Client: The target is Arabidopsis thaliana biotin--protein ligase 1, chloroplastic (HCS1).

Target sequence: AMESDASCSLVLCGKSSVETEVAKGLKNKNSLKLPDNTKVSLILESEAKNLVKDDDNSFNLSLFMNSIITHRFGRFLIWSPRLSSTHDVVSHNFSELPVGSVCVTDIQFKGRGRTKNVWESPKGCLMYSFTLEMEDGRVVPLIQYVVSLAVTEAVKDVCDKKGLPYIDVKIKWPNDLYVNGLKVGGILCTSTYRSKKFNVSVGVGLNVDNGQPTTCLNAVLKGMAPESNLLKREEILGAFFHKFEKFFDLFMDQGFKSLEELYYRTWLHSEQRVIVEDKVEDQVVQNVVTIQGLTSSGYLLAVGDDNQMYELHPDGNSFDFFKGLVRRKI

Starting binder: MTIKITFKIEAMKIEIEIEITVSDPEELAEIFRWLLELAEKFGADEVEIEVRVEENGKTYKFTIKVSDPEEALRILEEIIKLIKEL

The two are predicted to dock like this:
Amino acid sequence: AMESDASCSLVLCGKSSVETEVAKGLKNKNSLKLPDNTKVSLILESEAKNLVKDDDNSFNLSLFMNSIITHRFGRFLIWSPRLSSTHDVVSHNFSELPVGSVCVTDIQFKGRGRTKNVWESPKGCLMYSFTLEMEDGRVVPLIQYVVSLAVTEAVKDVCDKKGLPYIDVKIKWPNDLYVNGLKVGGILCTSTYRSKKFNVSVGVGLNVDNGQPTTCLNAVLKGMAPESNLLKREEILGAFFHKFEKFFDLFMDQGFKSLEELYYRTWLHSEQRVIVEDKVEDQVVQNVVTIQGLTSSGYLLAVGDDNQMYELHPDGNSFDFFKGLVRRKI
Amino acid sequence: MTIKITFKIEAMKIEIEIEITVSDPEELAEIFRWLLELAEKFGADEVEIEVRVEENGKTYKFTIKVSDPEEALRILEEIIKLIKEL
């Protein structure tokens, strides 16, 4: 017999009574939907005893909410112990959720169908997605840089407050995060456009305490300070929203220029020299260029030894920054 | 007649998806022009448009994926003509 392919329980948690009343309204109307005909059950935090286990591995809703000092972002949280995509939760329900709502899960899986055939990622990764609105489409792509900066600054802030050594998280253009040459995180932004506003959904994955597939922040920390306290996903996320809200306000008021100096300090590519391969009359021509920064549209700006200006695109060039080769794909 | 337009553009690994539903094909020319202007303002590298038409229990689907907005507009104008003949 044909049956619904999946079900999903979403726990709703608000910072204050305003957000709690929103959660009650959503539950009463059963307003949230997911793609693939996934059946959704909405549960208030106060009702979630069976899903909120008292162990160290589950995302601690109270710890996170107690850390939130923001006015907009992170004040409404959606949590599930297992989800296929935190991004789908906020993006498909954008209009039903307060702007700035965040969805978090402990385990994100792929290849859904019958529950017995689910593939799961390791626990310990901070997987979250949140929403924002923008009006100017030309600067929407720059939001991923603001998010990247907020992640790196959040890690720094938590380490500083806990007396931990500096973890040098670097931004790899356009949307990846690296430590010691290994990827520790990534950012996904999508948007819809409605009523003259871009409804932006931002997904972030950050390897905080997972052992696979590459490295994680706590593994790096253990190598630097074996007896130190470890980072918690809740601490990083709280610090992220604090930094992001401040940076977003600056970005919206003064543009990305207001953040540029700080961004380039954490950027992997400052003054990086790379070889750009181009095809001229069926010959491969190599030009040495020096990465200068970002163009106003958010692509890479480089200057060649010939003093020519280059605009490099992720889909128009093949990038291997660790080998110093950028190949034109067009 | 129900006409659903799904519009996807991408720049800098950020995807914008817009879905519009209309019932009057006379609105399509202005909608397509507006969508292509948005793609230009966003700085999109490529434009993908799906037009799904439901009429009398039948579904028709037109899909365009192009990098040239002028070519996209010409193709979309031909699609409008086809829809009006349904």
């Amino acid at each position: 017999a044909m049956e619904s392919d999946a079900s999903c329980s979403l726990v709703l948690c608000g910072k204050s009574s305003v957000e709690t009343e929103v959660a009650k309204g959503l539950k009463n109307k059963n307003s949230l939907k997911l793609p693939d005909n996934t059946k959704v059950s909405l549960i208030l935090e106060s009702e979630a005893k069976n899903l909120v286990k008292d162990d160290d591995n589950s995302f601690n809703l109270s710890l996170f909410m107690n850390s939130i000092i923001t006015h907009r972002f992170g004040r409404f949280l959606i949590w599930s112990p297992r989800l296929s995509s935190t991004h789908d939760v906020v993006s498909h329900n954008f209009s039903e959720l307060p702007v700035g709502s965040v969805c978090v899960t402990d385990i994100q899986f792929k290849g859904r169908g019958r529950t017995k055939n689910v593939w799961e990622s390791p626990k310990g990764c901070l997987m979250y997605s949140f929403t924002l609105e923008m009006e100017d489409g030309r600067v929407v792509p720059l939001i991923q840089y603001v998010v990247s900066l907020a992640v790196t600054e959040a890690v720094k802030d938590v380490c500083d407050k806990k007396g931990l050594p500096y973890i040098d998280v670097k931004i790899k253009w356009p949307n990846d995060l690296y430590v010691n040459g290994l990827k520790v995180g990534g950012i996904l932004c999508t948007s819809t456009y409605r009523s003259k506003k871009f409804n932006v959904s931002v997904g972030v994955g950050l390897n905080v305490d997972n052992g696979q597939p590459t490295t994680c922040l706590n593994a790096v920390l253990k190598g630097m300070a074996p007896e130190s306290n470890l980072l918690k996903r809740e601490e990083i996320l709280g610090a992220f929203f604090h930094k992001f809200e401040k940076f977003f306000d600056l970005f919206m008021d003064q543009g990305f220029k207001s953040l540029e100096e700080l961004y380039y300090r954490t950027w992997l590519h400052s003054e990086q020299r790379v070889i750009v391969e181009d095809k001229v009359e069926d010959q491969v021509v190599q030009n040495v260029v020096t990465i200068q920064g970002l163009t106003s549209s958010g692509y890479l700006l480089a200057v060649g030894d010939d003093n020519q200006m280059y605009e490099l695109h992720p889909d128009g060039n093949s990038f291997d920054f660790f080998k110093g080769l950028v190949r034109r794909k067009i | 007649m129900t006409i659903k337009i799904t519009f996807k553009i991408e720049a800098m690994k950020i995807e914008i998806e817009i879905e519009i539903t209309v019932s009057d094909p006379e609105e399509l020319a202005e909608i397509f022009r507006w969508l292509l202007e948005l793609a230009e303002k966003f700085g999109a590298d490529e434009v993908e448009i799906e037009v799904r038409v439901e009429e009398n229990g039948k579904t028709y689907k037109f899909t365009i994926k192009v990098s040239d907005p002028e070519e996209a507009l010409r193709i979309l104008e031909e699609i409008i003509k086809l829809i009006k003949e349904l």

Consultant: Every structure and outcome here comes from comparing computed predictions, not from measurement.

Client: For the first step, would the I14M/E15Y variant bind better or worse than the starting design?

Consultant: Neither; it is predicted to do just as poorly. Both swaps lie in the binder's second strand. The binder has no reliable placement before or after, so there are no contacts to compare, and the starting design stays.

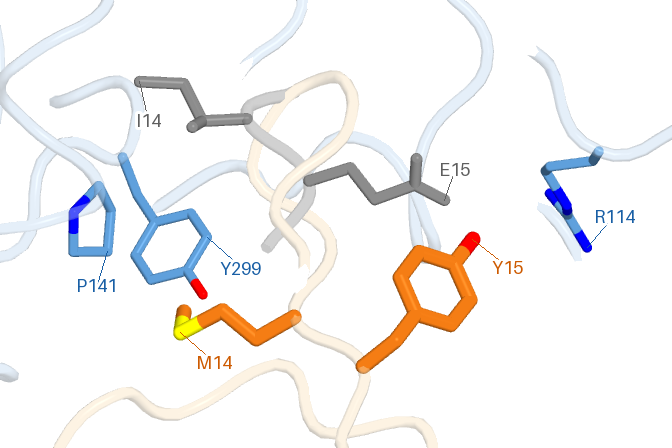
I14M/E15Y near target Arg114, Pro141 and Tyr299, with the old binder laid onto the new pose, old side chains gray, new ones orange and target residues blue. The close-ups each come from a single predicted structure, whose polar contacts are dashed; some don't hold up in repeat predictions, and the text doesn't count them.

Client: If the starting design acquires K13S, which way would binding move?

Consultant: Probably nowhere; the prediction stays equally poor. Trading this loop's long, positive lysine for a small serine still leaves the binder without a dependable pose, so the swap is dropped.

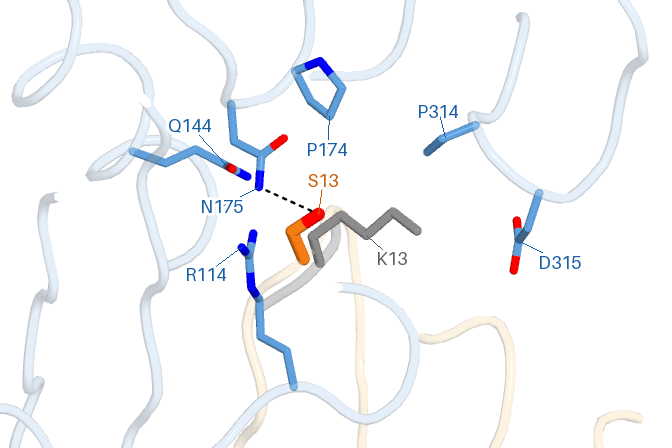
K13S with target Arg114, Gln144, Pro174 and Pro314.

Client: Is I14L deleterious to binding?

Consultant: No, it is predicted to be advantageous. The binder now settles into a defined position, with its Leu14 against target Val140, Pro141, Gln144 and Cys189. Leucine branches farther from the backbone than isoleucine, which may suit the shape of this largely nonpolar patch. This becomes the best design so far.

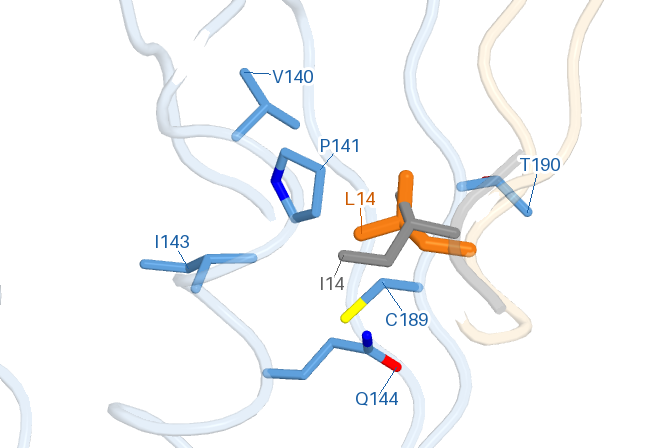
I14L among target Val140, Pro141, Gln144 and Cys189.

Client: True or false: L14M/I18L would boost affinity.

Consultant: False; predicted affinity goes down, and neither swap is kept. Binder Leu14 had its patch, and Ile18, farther along the second strand, rested on target Tyr193 and Phe198. With both replaced, the placement becomes uncertain. The new residues are still hydrophobic, which suggests shape matters, but neither can be blamed alone.

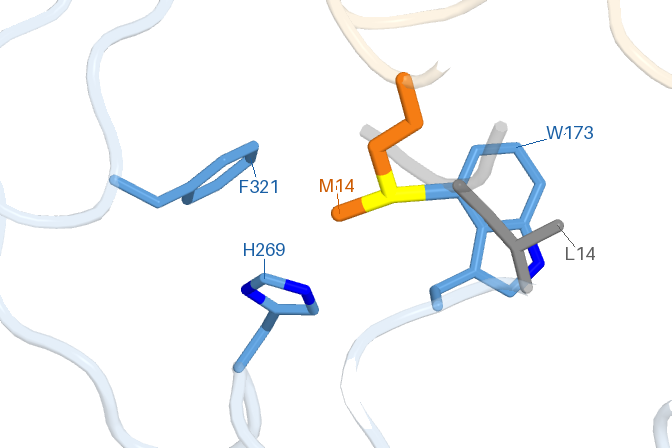
L14M with target Trp173, His269 and Phe321, the old binder laid onto the new pose.

Client: Would A11S/L14M bind better or worse than the best design so far?

Consultant: Neither; it is predicted to bind about the same, though in a different pose. In the binder's first strand, Ala11 grazed target Tyr299, while Ser11 finds no lasting partner. Binder Met14 lies against target Tyr145 and Trp173, away from the leucine's patch. The swaps are set aside.

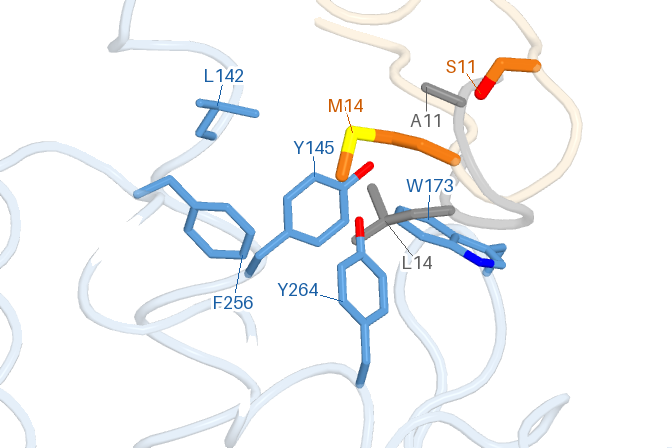
A11S/L14M with target Leu142, Tyr145 and Trp173, the old binder laid onto the new pose.

Client: Suppose the next step brings L14M/E17W. Where does binding go?

Consultant: It is expected to stay flat. Binder Glu17 made backbone hydrogen bonds with target Ser191 and Tyr193, pairing strand with strand. In the changed pose, Trp17 leans on target Arg114 and Leu188 and has a backbone hydrogen bond to Gln144, while binder Met14 meets target Trp173, Asp320, Phe321 and Phe322. The new contacts seem only to offset the old, so I14L remains the only swap kept.

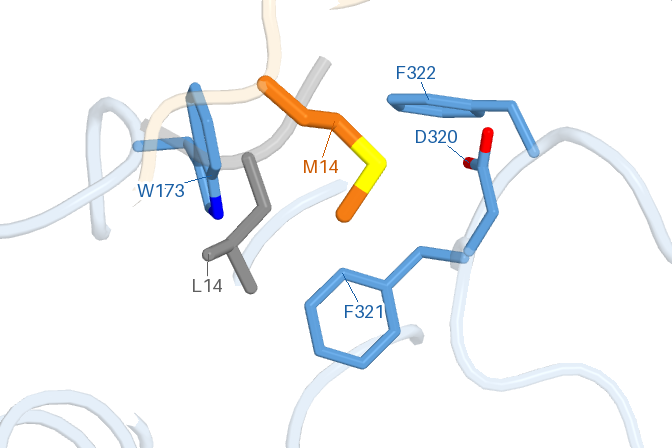
L14M with target Trp173, Asp320, Phe321 and Phe322, the old binder laid onto the new pose.

Client: Is L14M/W34E deleterious?

Consultant: No, it is modelled as advantageous, and both swaps carry forward. Binder Met14 keeps target Val140, Pro141 and Cys189 and adds Ile143 and Thr190, perhaps because its flexible chain reaches farther. In the binder's first helix, Trp34 touched target Tyr193, whereas Glu34 has no stable contact. That points toward methionine as the helpful change, but this step does not separate the two.

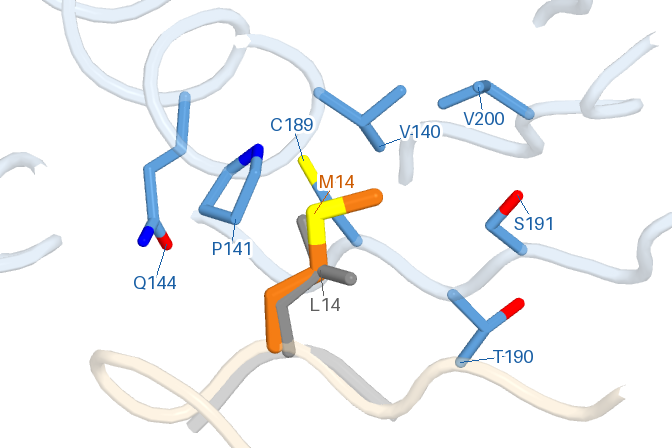
L14M among target Val140, Pro141, Cys189 and Thr190.

Client: True or false: E10D would raise affinity.

Consultant: False; computed affinity falls. Glu10, in the binder's first strand, had no regular partner, and the shorter Asp10 forms a salt bridge with target Arg114. Other contacts appear nearby, but binder Met12 loses target Trp173 and Ser297, and Met14 loses target Pro141. The charge pair apparently cannot repay the disturbed packing, so Glu10 stays.

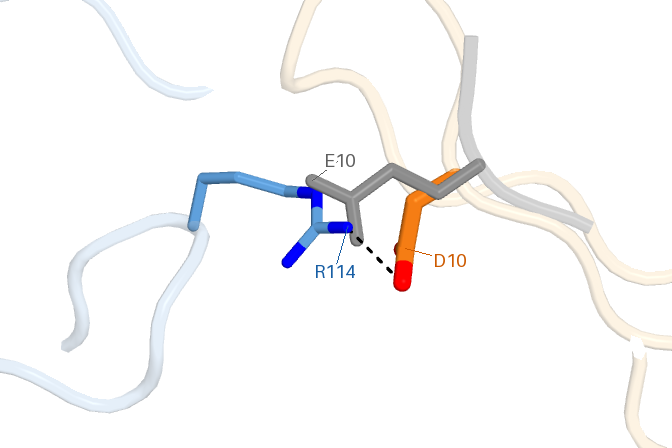
E10D with target Arg114.

Client: Would K4R/K41W/K58R bind better or worse than the best design so far?

Consultant: Far better, by prediction, and all three carry forward. Lys41, in the binder's first helix, made no lasting contact. Trp41 lies against target Arg138, Ser296 and Ser297 and hydrogen-bonds to the Arg138 backbone, a good use of its broad ring and NH group. Binder Glu19 also gains backbone pairing with target Tyr193, though Met12 loses some packing. Binder positions 4 and 58, in the first and fourth strands, stay off the interface, so tryptophan is the likely cause, without being isolated here.

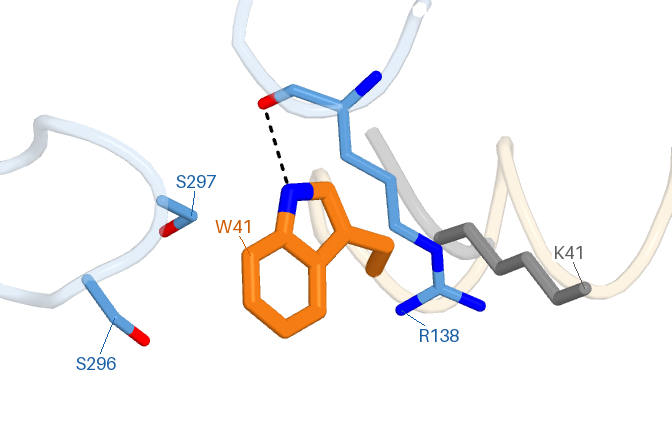
K41W with target Arg138, Ser296 and Ser297.

Client: If that design acquires W41R, which direction would binding move?

Consultant: Sharply downward, the prediction says. The ring's packing and hydrogen bond vanish, and binder Arg41 puts a positive charge beside target Arg138, probably repelling it. Binder Met14 also loses contacts, although Met12 regains some. This single swap supports the importance of Trp41, which stays.

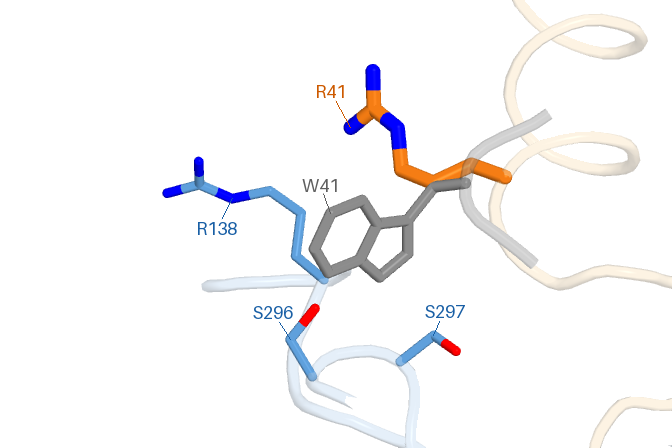
W41R with target Arg138, Ser296 and Ser297.

Client: Is R4K/E34W deleterious?

Consultant: No, it is predicted to help, and both reversions are kept. Binder position 4 remains out of contact, while Trp34 meets target Tyr193 and Phe198, aromatic rings that Glu34 left untouched. Binder Met12 also recovers target Trp173. Aromatic packing plausibly explains the gain, suggesting that L14M/W34E advanced despite losing the tryptophan.

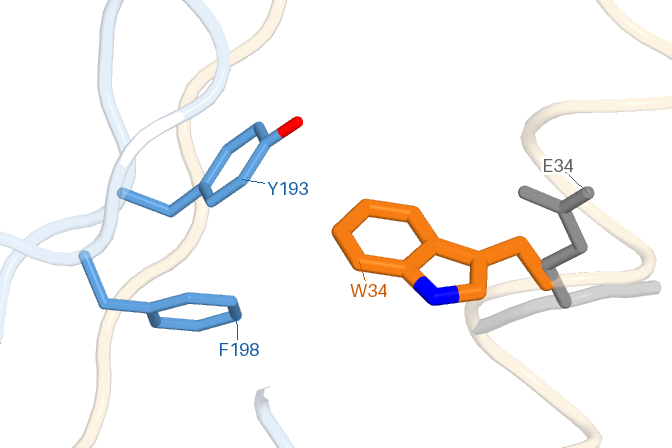
E34W with target Tyr193 and Phe198.

Client: True or false: E15Y/E17K would boost affinity.

Consultant: False; predicted affinity drops steeply, and both glutamates stay. Binder Glu15 paired its backbone with target Ser191, and Glu17 with Ser191 and Tyr193. After the swaps, no trustworthy pose remains. Because those bonds use backbone atoms, they do not explain why the side chains matter, or which swap is responsible.

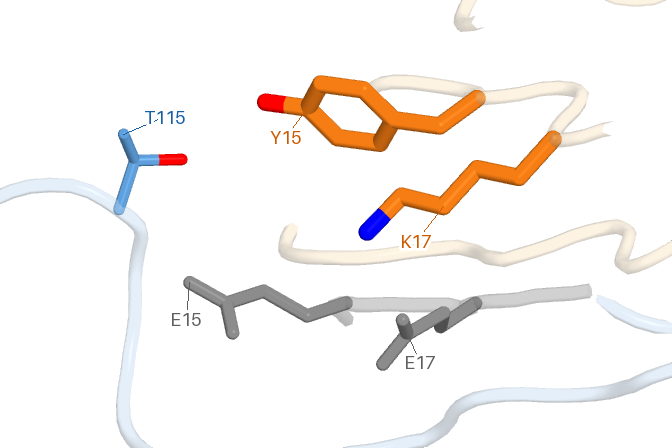
E15Y/E17K with target Thr115, the old binder laid onto the new pose.

Client: Would W41K/F42Y/R58K bind better or worse?

Consultant: Worse than the best design so far, as modelled, so none is kept. Binder Lys41 still touches target Arg138 and Ser297, with a backbone hydrogen bond to the latter, but loses Ser296 and the bond to Arg138. Next door in the helix, Tyr42 keeps Phe42's contacts with target Gly137 and Pro141, loses Arg138, and adds hydrogen bonds with Gly137 and Tyr299. Binder position 58 stays uninvolved. Losing Trp41 is the likeliest cost.

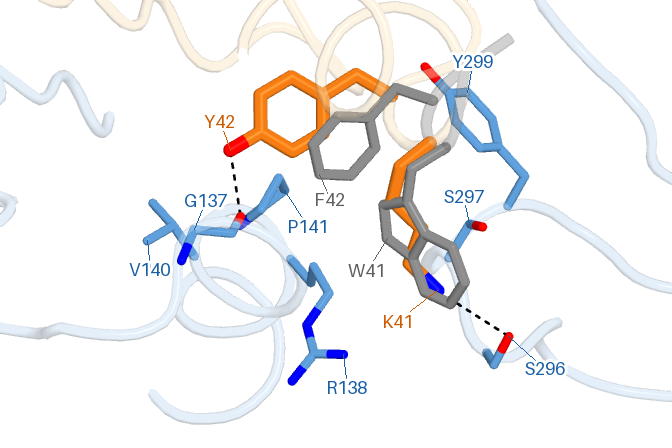
W41K/F42Y with target Gly137, Arg138, Pro141, Ser297 and Tyr299.

Client: If the best design so far acquires F42Y/D45V, where would binding move?

Consultant: Probably nowhere; predicted binding stays level, and the swaps are not adopted. Binder Tyr42 preserves the packing against target Gly137, Arg138 and Pro141 and adds hydrogen bonds with Gly137, Arg138 and Tyr299. These may merely replace bonds to water. Binder loop position 45 only brushes target Leu325, whether aspartate or valine.

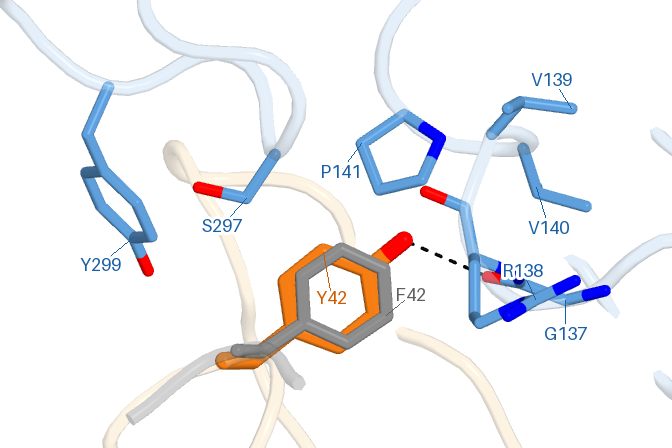
F42Y with target Gly137, Arg138, Pro141 and Tyr299.

Client: Which design is best overall?

Consultant: The one from the R4K/E34W step. It differs from the start by I14M/K41W/K58R and is predicted to bind far better, with a confidently modelled interface.

Final binder: MTIKITFKIEAMKMEIEIEITVSDPEELAEIFRWLLELAEWFGADEVEIEVRVEENGRTYKFTIKVSDPEEALRILEEIIKLIKEL

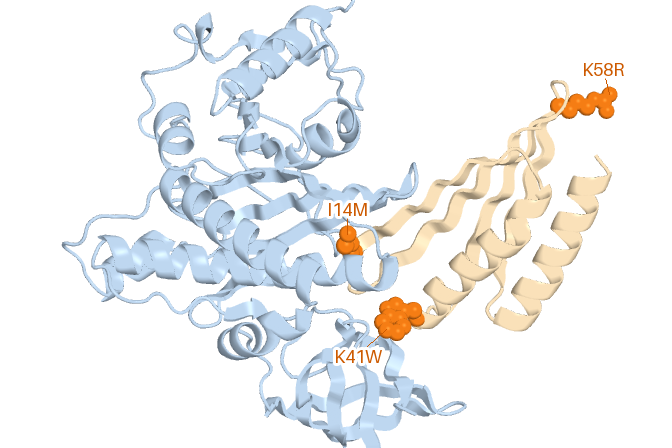
The whole final complex, with the target pale blue, the binder pale orange and side chains that differ from the start as orange spheres.

Client: What does this target want from a binder?

Consultant: The predictions favor a strand whose backbone, at binder Glu15, Glu17 and Glu19, pairs with target Ser191 and Tyr193, with Glu19 also forming a salt bridge to target Arg194. Hydrophobic side chains accompany it: binder Met12 against target Trp173, methionine or leucine at binder position 14 against target Val140, Pro141 and Cys189, and binder Ile16 and Ile18 against target Phe198.

On the binder's helix they favor aromatics: Trp34 against target Tyr193 and Phe198, Trp41 against target Arg138, Ser296 and Ser297, and Phe42, or apparently tyrosine, against target Gly137 and Pro141. They disfavor a positive charge at binder position 41, shortening Glu10 to aspartate, and replacing Glu15 and Glu17 together with tyrosine and lysine.